# Reshaping a helical minibinder for a TIGR04323 family protein

A surface that mixes greasy and charged side chains makes two demands of a binder: it must cover the nonpolar patches closely, and it must leave the neighbouring charges either paired or in contact with water. The target here, a bacterial sporadic carbohydrate cluster protein of the TIGR04323 family, presents such a site, with leucines, valines and aromatic rings lying among arginines and acidic residues.

Target sequence: MSEKFGYRGYIGSRPVRGTSYPHRVQNLVIRDYANRRKLPYKLSATEYAMSGCYMMLADVVTELPSLDGIILFSLFMLPQRPQRRREIYDRVLTEKCQLHAALEAMVLADKNDIEHFEETIEVAFTLPHAPMRSYYPKTGKIDEKDSFWKALNQTID

Starting binder, 64 residues in three helices: PELSIPAIVAFERILALVDKALPEEGNPEKAISYLEQGARYFSGDPDLVSSLRSLAEAVRREMQ

Here is the predicted structure of the unmutated complex.
């Protein structure tokens, strides 16, 4: 019986929700996430840039019998088709593993988490690319003239 | 604890500022400054603050 150990990281080469992140930024986020949760981190697999390619994710899924789980940089690195995502969730659960999304700080560990993952994906697809103001109501503390606030309110292209 | 949808959007946008600071300027201190400014701006969201401050410390450790 092979022993399970550790969480395989998964990063990509395509934009995530309109932003291209260098591999080192994606790995920084994953390593910090793993460190905070005391998850033994294994070096990330890197997905190819080719549109619609999930060959490396498929390889990581085949590795699940020897892993405790997968740590995605982001939830939105999962395939766009719901059935493809469901196949991944089912394999993770069959192998008694966990699927983490580091950016969103979300974990899929049982069947009830599938609905939450899918609802989050669905809501994000329906949100406009609106300025930060529309997501965070104004408080008396926000200085609208601040260059930092202005940068946060620009649409990501 | 998981981030709310508005917190996820905020984190994404702060990461975009960090991403511009690291490769373009080669200045990890500016990247750390964006993370800490985010932690101050969103101080009413302790989960987001915790994520931002933890990442700032991670940048310090890796970019000494």
């Amino acid at each position: 019986m092979s022993e399970k150990f550790g969480y395989r990281g998964y990063i990509g080469s395509r934009p995530v929700r309109g932003t291209s992140y260098p591999h080192r930024v994606q790995n920084l986020v994953i390593r910090d996430y793993a460190n905070r949760r005391k998850l033994p981190y294994k070096l990330s697999a890197t997905e190819y840039a080719m549109s619609g390619c999930y060959m490396m994710l498929a390889d990581v899924v085949t590795e699940l019998p020897s892993l405790d789980g997968i740590i995605l940089f982001s939830l939105f690195m999962l395939p766009q088709r719901p059935q493809r995502r469901r196949e991944i969730y089912d394999r993770v659960l069959t192998e008694k593993c966990q699927l983490h999304a580091a950016l969103e700080a979300m974990v899929l560990a049982d069947k009830n988490d599938i609905e939450h993952f899918e609802e989050t994906i669905e809501v994000a697809f329906t949100l406009p690319h609106a300025p930060m103001r529309s997501y965070y109501p104004k408080t008396g503390k926000i200085d609208e003239k601040d260059s930092f606030w202005k940068a946060l309110n620009q649409t990501i292209d | 604890p998981e981030l709310s949808i508005p917190a996820i959007v905020a984190f994404e946008r702060i990461l975009a500022l960090v991403d511009k600071a690291l490769p373009e300027e080669g200045n990890p201190e500016k990247a750390i400054s964006y993370l800490e400014q985010g932690a101050r701006y969103f101080s009413g969201d302790p989960d987001l603050v915790s994520s931002l401050r933890s990442l700032a410390e991670a940048v310090r450790r890796e970019m000494q």

Every structure here, and every verdict on whether a swap strengthens, weakens or preserves binding, is computed rather than measured. Each design is made from the parent, meaning the best design so far, and is compared with it.

## Design 1: Pro23→Glu

Binder Pro23, in helix 1, only grazes target Arg24. With Pro23→Glu applied, binding to the target is predicted to be enhanced, and this design becomes the parent.

Glu23 rests against target Pro22 and forms a salt bridge with target Arg24. The new charge pair may explain the gain, and glutamate also restores the backbone NH that proline cannot offer a helix.

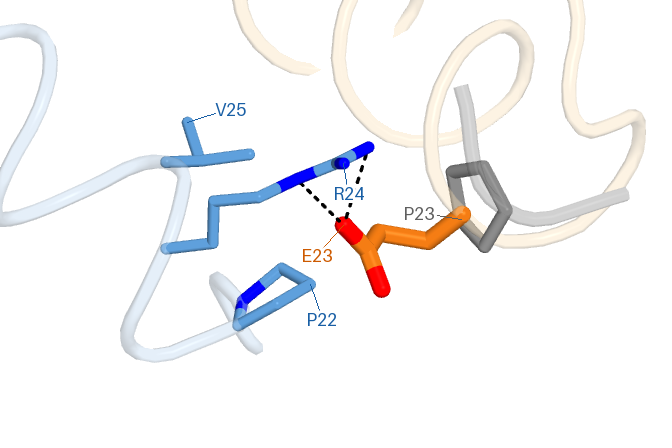
Pro23→Glu beside target Pro22, Arg24 and Val25, with the old side chain gray, the new one orange and target residues blue. Throughout, dashed lines are the polar contacts of just the one model drawn; a bond that most other predictions lack is treated as absent in the text.

## Design 2: Gly44→Ser

Gly44 lies in a binder loop and brushes target Thr139. Modelled binding under Gly44→Ser is preserved, and the parent stays as it is.

The serine makes no lasting contact with the target. The loop apparently has room for a small side chain but offers its hydroxyl nothing useful to do.

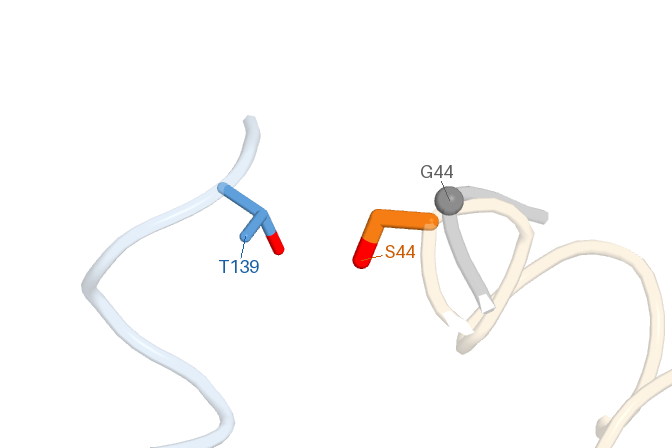
Gly44→Ser beside target Thr139.

## Design 3: Glu12→Gln

Binder Glu12, in helix 1, lies against target Arg17 and Leu103. It forms a salt bridge with that arginine and a backbone hydrogen bond with target Tyr21, while sitting near the like charge of target Glu104. With Glu12→Gln introduced, predicted affinity falls, so the parent keeps Glu12.

This design cannot be placed reliably on the target, leaving its contacts unknown. Glutamine has nearly the shape of glutamate without the charge, which suggests that attraction to the arginine outweighs repulsion from the nearby acid.

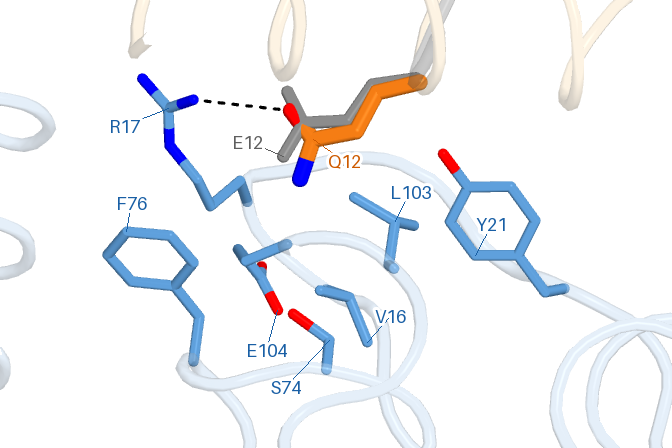
Glu12→Gln among target residues including Arg17, Tyr21, Leu103 and Glu104.

## Design 4: Glu2→His + Ile14→Leu

Glu2, in the binder's opening loop, touches target Met106 and hydrogen-bonds to target His116. Ile14, in helix 1, skims target Phe148 and Leu152. With both swaps applied, binding is expected to be maintained, and neither is carried forward.

His2 keeps the methionine contact but loses the hydrogen bond, while Leu14 settles more fully against its two target neighbours. Elsewhere, binder Ala10 meets target Met132 and binder Pro6 leaves target Tyr135. These gains and losses may cancel, or may each matter little.

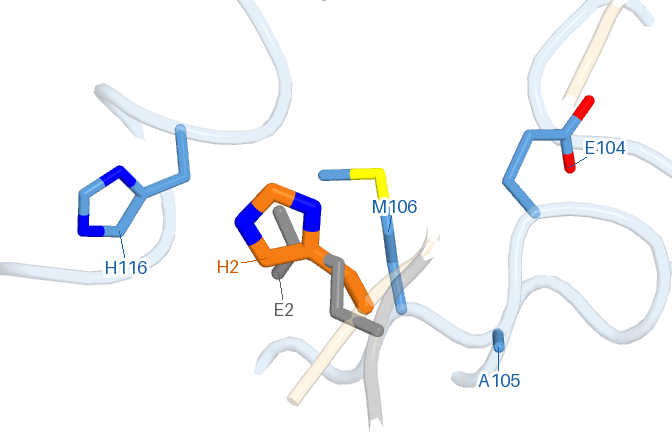
Glu2→His beside target Glu104, Ala105, Met106 and His116.

## Design 5: Leu22→Val + Gly44→Tyr

Binder Leu22, in helix 1, lightly touches target Arg24 and Val25, and loop residue Gly44 just reaches target Thr139. Predicted binding under this pair is severely impaired, and the parent is retained.

No dependable bound arrangement emerges. Since serine is tolerated at position 44, glycine itself seems dispensable, but tyrosine could be too bulky. Valine also favors helices less than leucine does. Either swap, or both, could be responsible.

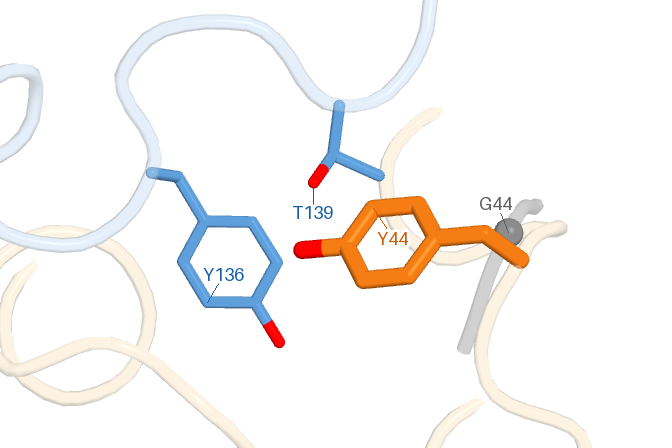
Gly44→Tyr laid onto the earlier design's pose, beside target Tyr136 and Thr139.

## Design 6: Gln37→Leu

Gln37, in binder helix 2, leans on target Phe148. With Gln37→Leu introduced, computed affinity falls sharply, and the swap is dropped.

The modelled complex is too uncertain to interpret. Leucine would seem a reasonable partner for an aromatic ring, so the parent's contacts do not explain this loss.

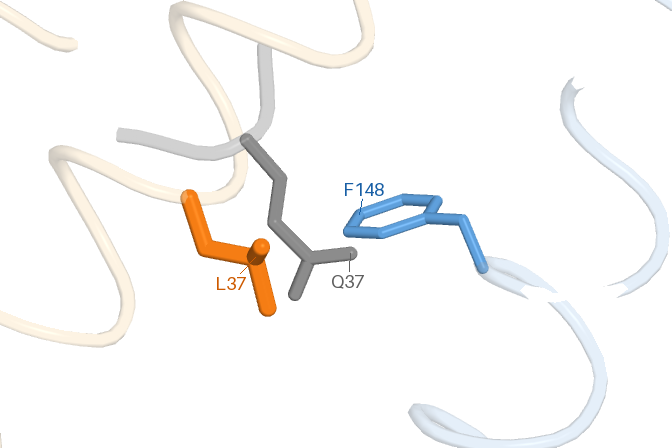
Gln37→Leu beside target Phe148.

## Design 7: Ile5→Phe

Ile5, early in binder helix 1, contacts target Thr120 and Val123. With Ile5→Phe applied, modelled binding is enhanced. This design becomes the parent, carrying Phe5 and Glu23.

The ring keeps target Val123 and extends to target Ala124, Leu127 and Tyr135. Wider coverage of this largely nonpolar patch probably accounts for the gain, which comes even though binder Ser50 and Ser51 lose their hydrogen bonds to target Arg36.

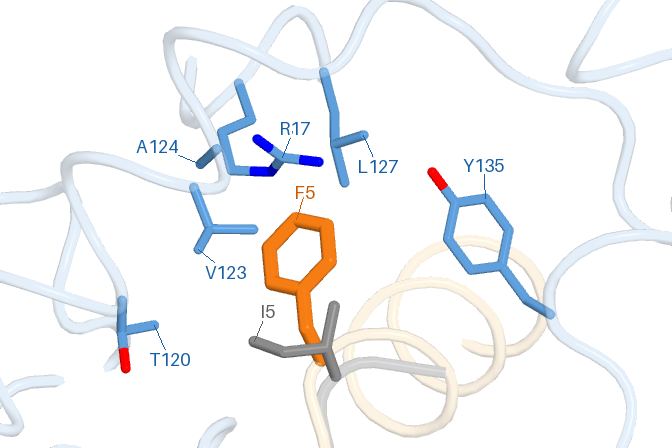
Ile5→Phe among target residues including Thr120, Val123, Ala124, Leu127 and Tyr135.

## Design 8: Glu12→Gln + Leu55→Lys

Binder Glu12 pairs with target Arg17, while Leu55, in helix 3, nestles against target Leu28, Val29 and Asp32. Binding under these swaps is predicted to be greatly impaired, so the parent stands.

The binder finds no convincing placement. Glu12→Gln is already unfavorable alone in an earlier parent. Lysine might add a penalty by bringing a charge against nonpolar side chains, despite the nearby aspartate, but its share is not isolated.

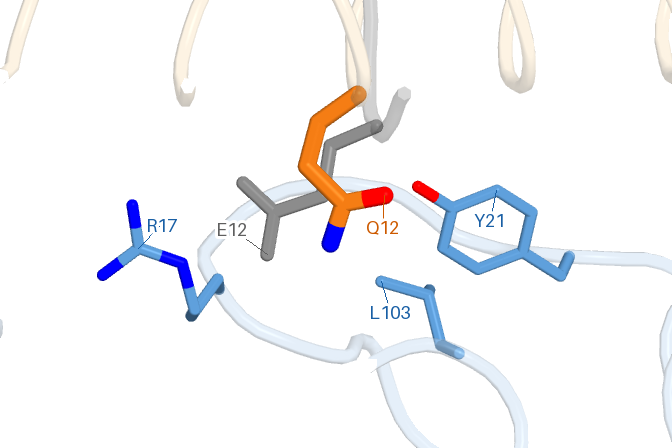
Glu12→Gln laid onto the earlier design's pose, beside target Arg17, Tyr21 and Leu103.

## Design 9: Leu55→Tyr

Here binder Leu55, facing target Leu28, Val29 and Asp32, changes alone. With Leu55→Tyr introduced, expected affinity drops steeply, and leucine stays.

There is no trustworthy geometry from which to read new contacts. Where two helices meet closely, a long, rigid ring with a polar tip may fit poorly in the space that leucine fills.

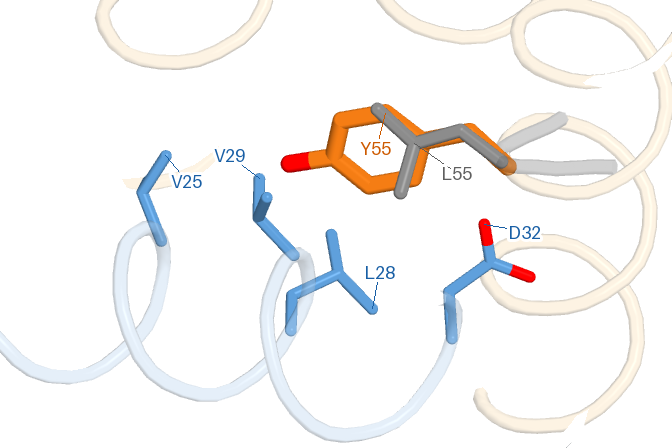
Leu55→Tyr laid onto the earlier design's pose, beside target Val25, Leu28, Val29 and Asp32.

## Design 10: Phe11→Trp

Phe11, in binder helix 1, sits against target Leu103. With Phe11→Trp applied, predicted binding is strongly reduced, and the parent is unchanged.

How this design would sit on the target is unresolved. The larger indole may crowd the interface or disturb the binder's own packing, so an exchange between aromatics need not be conservative.

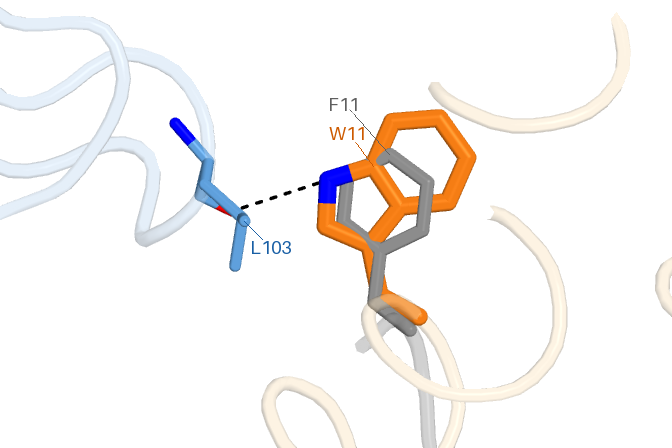
Phe11→Trp beside target Leu103.

## Design 11: Ala10→Ile

Ala10, in binder helix 1, makes only glancing contact with target Met132. Computed binding under Ala10→Ile is impaired, and alanine is kept.

Ile10 presses against target Met132 and Tyr136, and binder Ser50 regains its hydrogen bond to target Arg36. However, binder Arg13 loses its hydrogen bond to the backbone of target Ala130. The stiff, branched side chain may shift its surroundings at a cost that the added contacts do not repay.

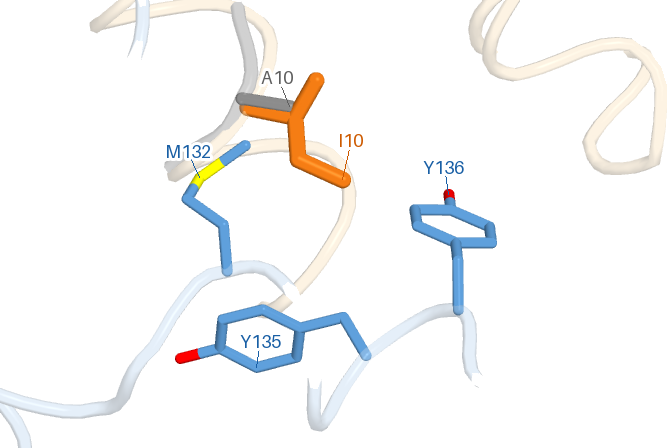
Ala10→Ile beside target Met132, Tyr135 and Tyr136.

## Design 12: Asp19→Ser + Ser50→Glu

Binder Asp19, in helix 1, touches target Pro22, while Ser50, in helix 3, has no stable partner on the target. With both swaps introduced, predicted affinity rises substantially. They join Phe5 and Glu23 in the new parent.

Ser19 still touches the proline, and Glu50 just reaches target Arg36. Binder Leu22 now rests on target Arg24, while binder Glu23 loses its salt bridge to that arginine. Serine may be cheaper to shield from water than aspartate, and Glu50 may feel a longer-range attraction to target Arg36. The contacts alone do not explain so large a gain, and neither swap can be credited separately.

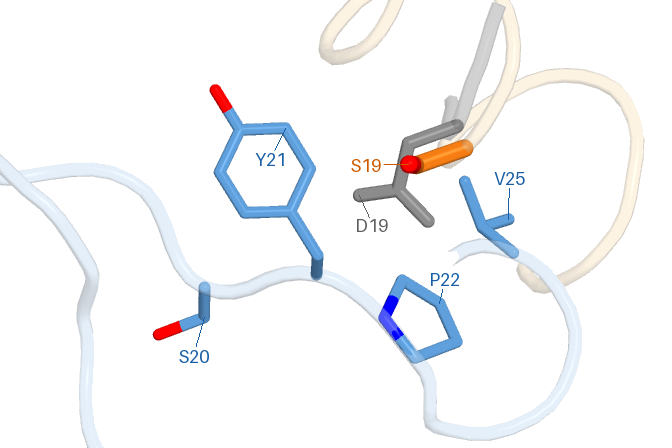
Asp19→Ser beside target Ser20, Tyr21, Pro22 and Val25.

## Design 13: Glu2→Tyr + Ala10→Arg

Binder Glu2 contacts target Met106 and His116 from its loop, and helical Ala10 grazes target Met132 and Tyr136. With this pair applied, modelled binding is maintained, and the parent remains.

Tyr2 keeps both the methionine contact and a hydrogen bond to the histidine. Arg10 hydrogen-bonds to the backbone of target Tyr135, and binder Glu23 recovers its salt bridge. Against this, binder Pro6 and Ile14 lose packing against target Tyr136 and Phe148, respectively. Flexible arginine may be easier to accommodate than isoleucine at position 10, although the accompanying swap could mask a cost.

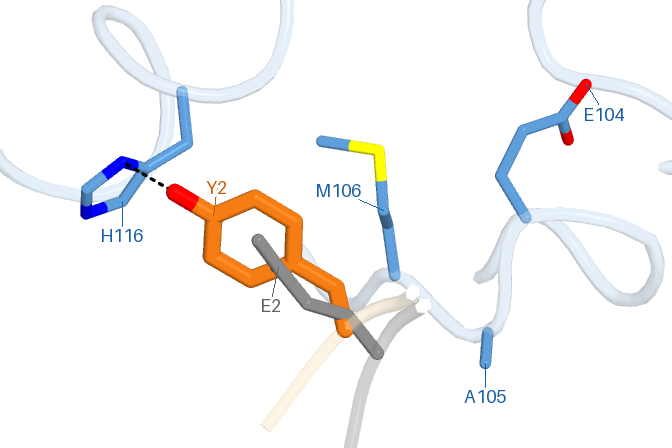
Glu2→Tyr beside target Glu104, Ala105, Met106 and His116.

## Design 14: Leu15→Phe + Asp45→Glu

Leu15, in binder helix 1, fits among target Tyr21, Val29, Phe73 and Leu103. Asp45, in a binder loop, lightly touches target Tyr136. Expected binding under these swaps is heavily impaired, and both are discarded.

Phe15 gains target Val25 but loses Leu103, and Glu45 hydrogen-bonds to target Tyr136. Binder Ser19, Glu23 and Met63 also gain contacts. Meanwhile, binder Glu2 leaves target Met106, and the backbone hydrogen bonds from binder Leu3 to target Glu104 and from binder Glu12 to target Tyr21 disappear. The larger ring may lever helix 1 out of position, though the two swaps are not separated.

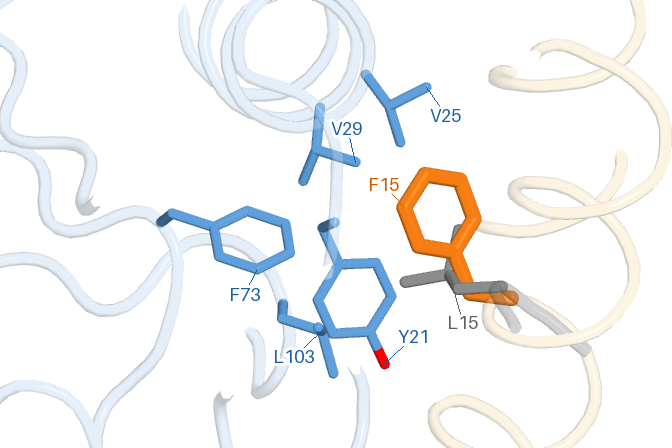
Leu15→Phe among target Tyr21, Val25, Val29, Phe73 and Leu103.

## Design 15: Pro6→Glu + Glu50→Leu

Pro6, in binder helix 1, lies against target Tyr135 and Tyr136, with a backbone hydrogen bond to the latter. Glu50, in helix 3, brushes target Arg36. With these swaps introduced, computed affinity holds steady, and neither is adopted.

Glu6 retains only target Tyr135, and Leu50 still brushes the arginine. Binder Phe5 trades target Tyr135 for Leu127, binder Tyr41 shifts its packing from target Asp146 to Tyr136, and binder Ala58 leaves target Asp32. A charge at position 50 appears dispensable, which weakens the case for arginine attraction in design 12.

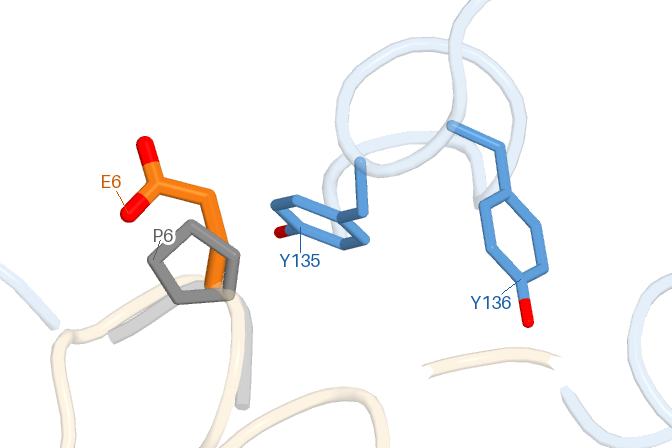
Pro6→Glu, from the paired swap, beside target Tyr135 and Tyr136.

## Design 16: Pro6→Glu

Binder Pro6, which contacts target Tyr135 and Tyr136, now changes alone. With Pro6→Glu applied, binding is predicted to be maintained, and the parent keeps its proline.

Glu6 again touches only target Tyr135, suggesting that this position's contact with the other tyrosine is expendable. The similar outcome with and without Glu50→Leu implies that this swap, too, is roughly neutral.

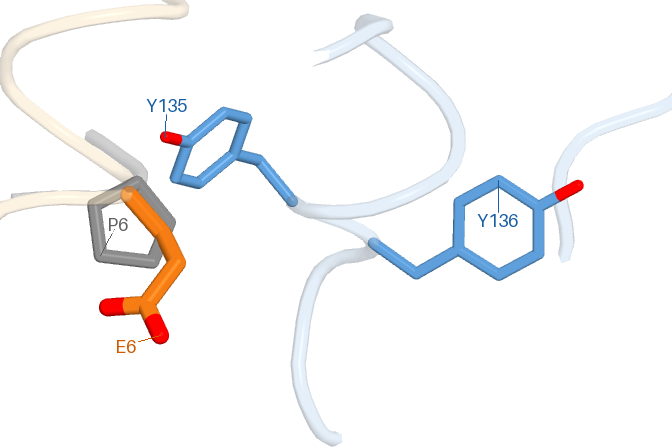
Pro6→Glu beside target Tyr135 and Tyr136.

## The best design: Ile5→Phe + Asp19→Ser + Pro23→Glu + Ser50→Glu

Design 12 is the best of the series. It is predicted to bind far better than the start, and its interface is modelled with confidence.

Its sequence: PELSFPAIVAFERILALVSKALEEEGNPEKAISYLEQGARYFSGDPDLVESLRSLAEAVRREMQ

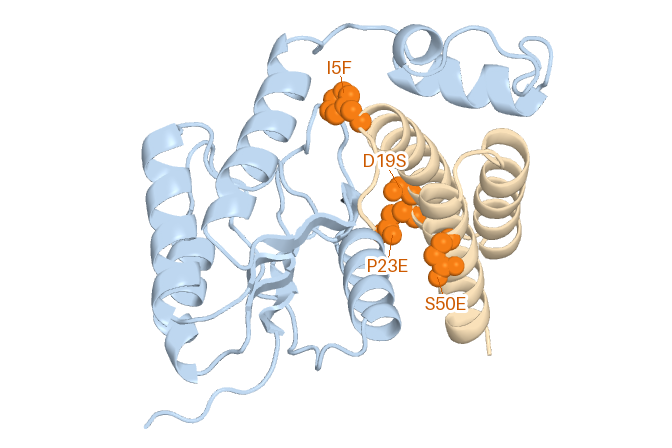
The whole final complex, with the target pale blue, the binder pale orange and the side chains that differ from the start as orange spheres.

## What this target wants from a binder

The predictions favor a first helix with nonpolar side chains sized to each patch: Phe5 over target Val123, Ala124 and Tyr135, Phe11 against target Leu103, and Leu15 among target Tyr21, Val29 and Phe73. They also favor a negative charge at binder position 12, opposite target Arg17. Near target Pro22, they prefer glutamate to proline at binder position 23, although its salt bridge is absent from the best design. Binder Ser19 is favored in combination with Glu50.

On helix 2, the favored design retains Gln37 against target Phe148, alongside the untested aromatics Tyr34, Tyr41 and Phe42. On helix 3, it keeps the aliphatic Leu55 against target Leu28 and Val29, while binder Ser54 hydrogen-bonds to target Asp32 and Arg36, and binder Glu62 pairs with target Arg24 and Arg31.

Binder positions 2, 6 and 50 appear tolerant, and position 44 accepts serine. The predictions disfavor neutralizing Glu12, enlarging Phe11 or Leu55, and placing isoleucine at position 10 or leucine at position 37. They also warn against Phe15, Val22, Tyr44, Glu45 and Lys55, though only from paired swaps. Overall, they reward added bulk where there seems to be nonpolar surface left to cover, as at position 5, and favor keeping side chains that already fit closely.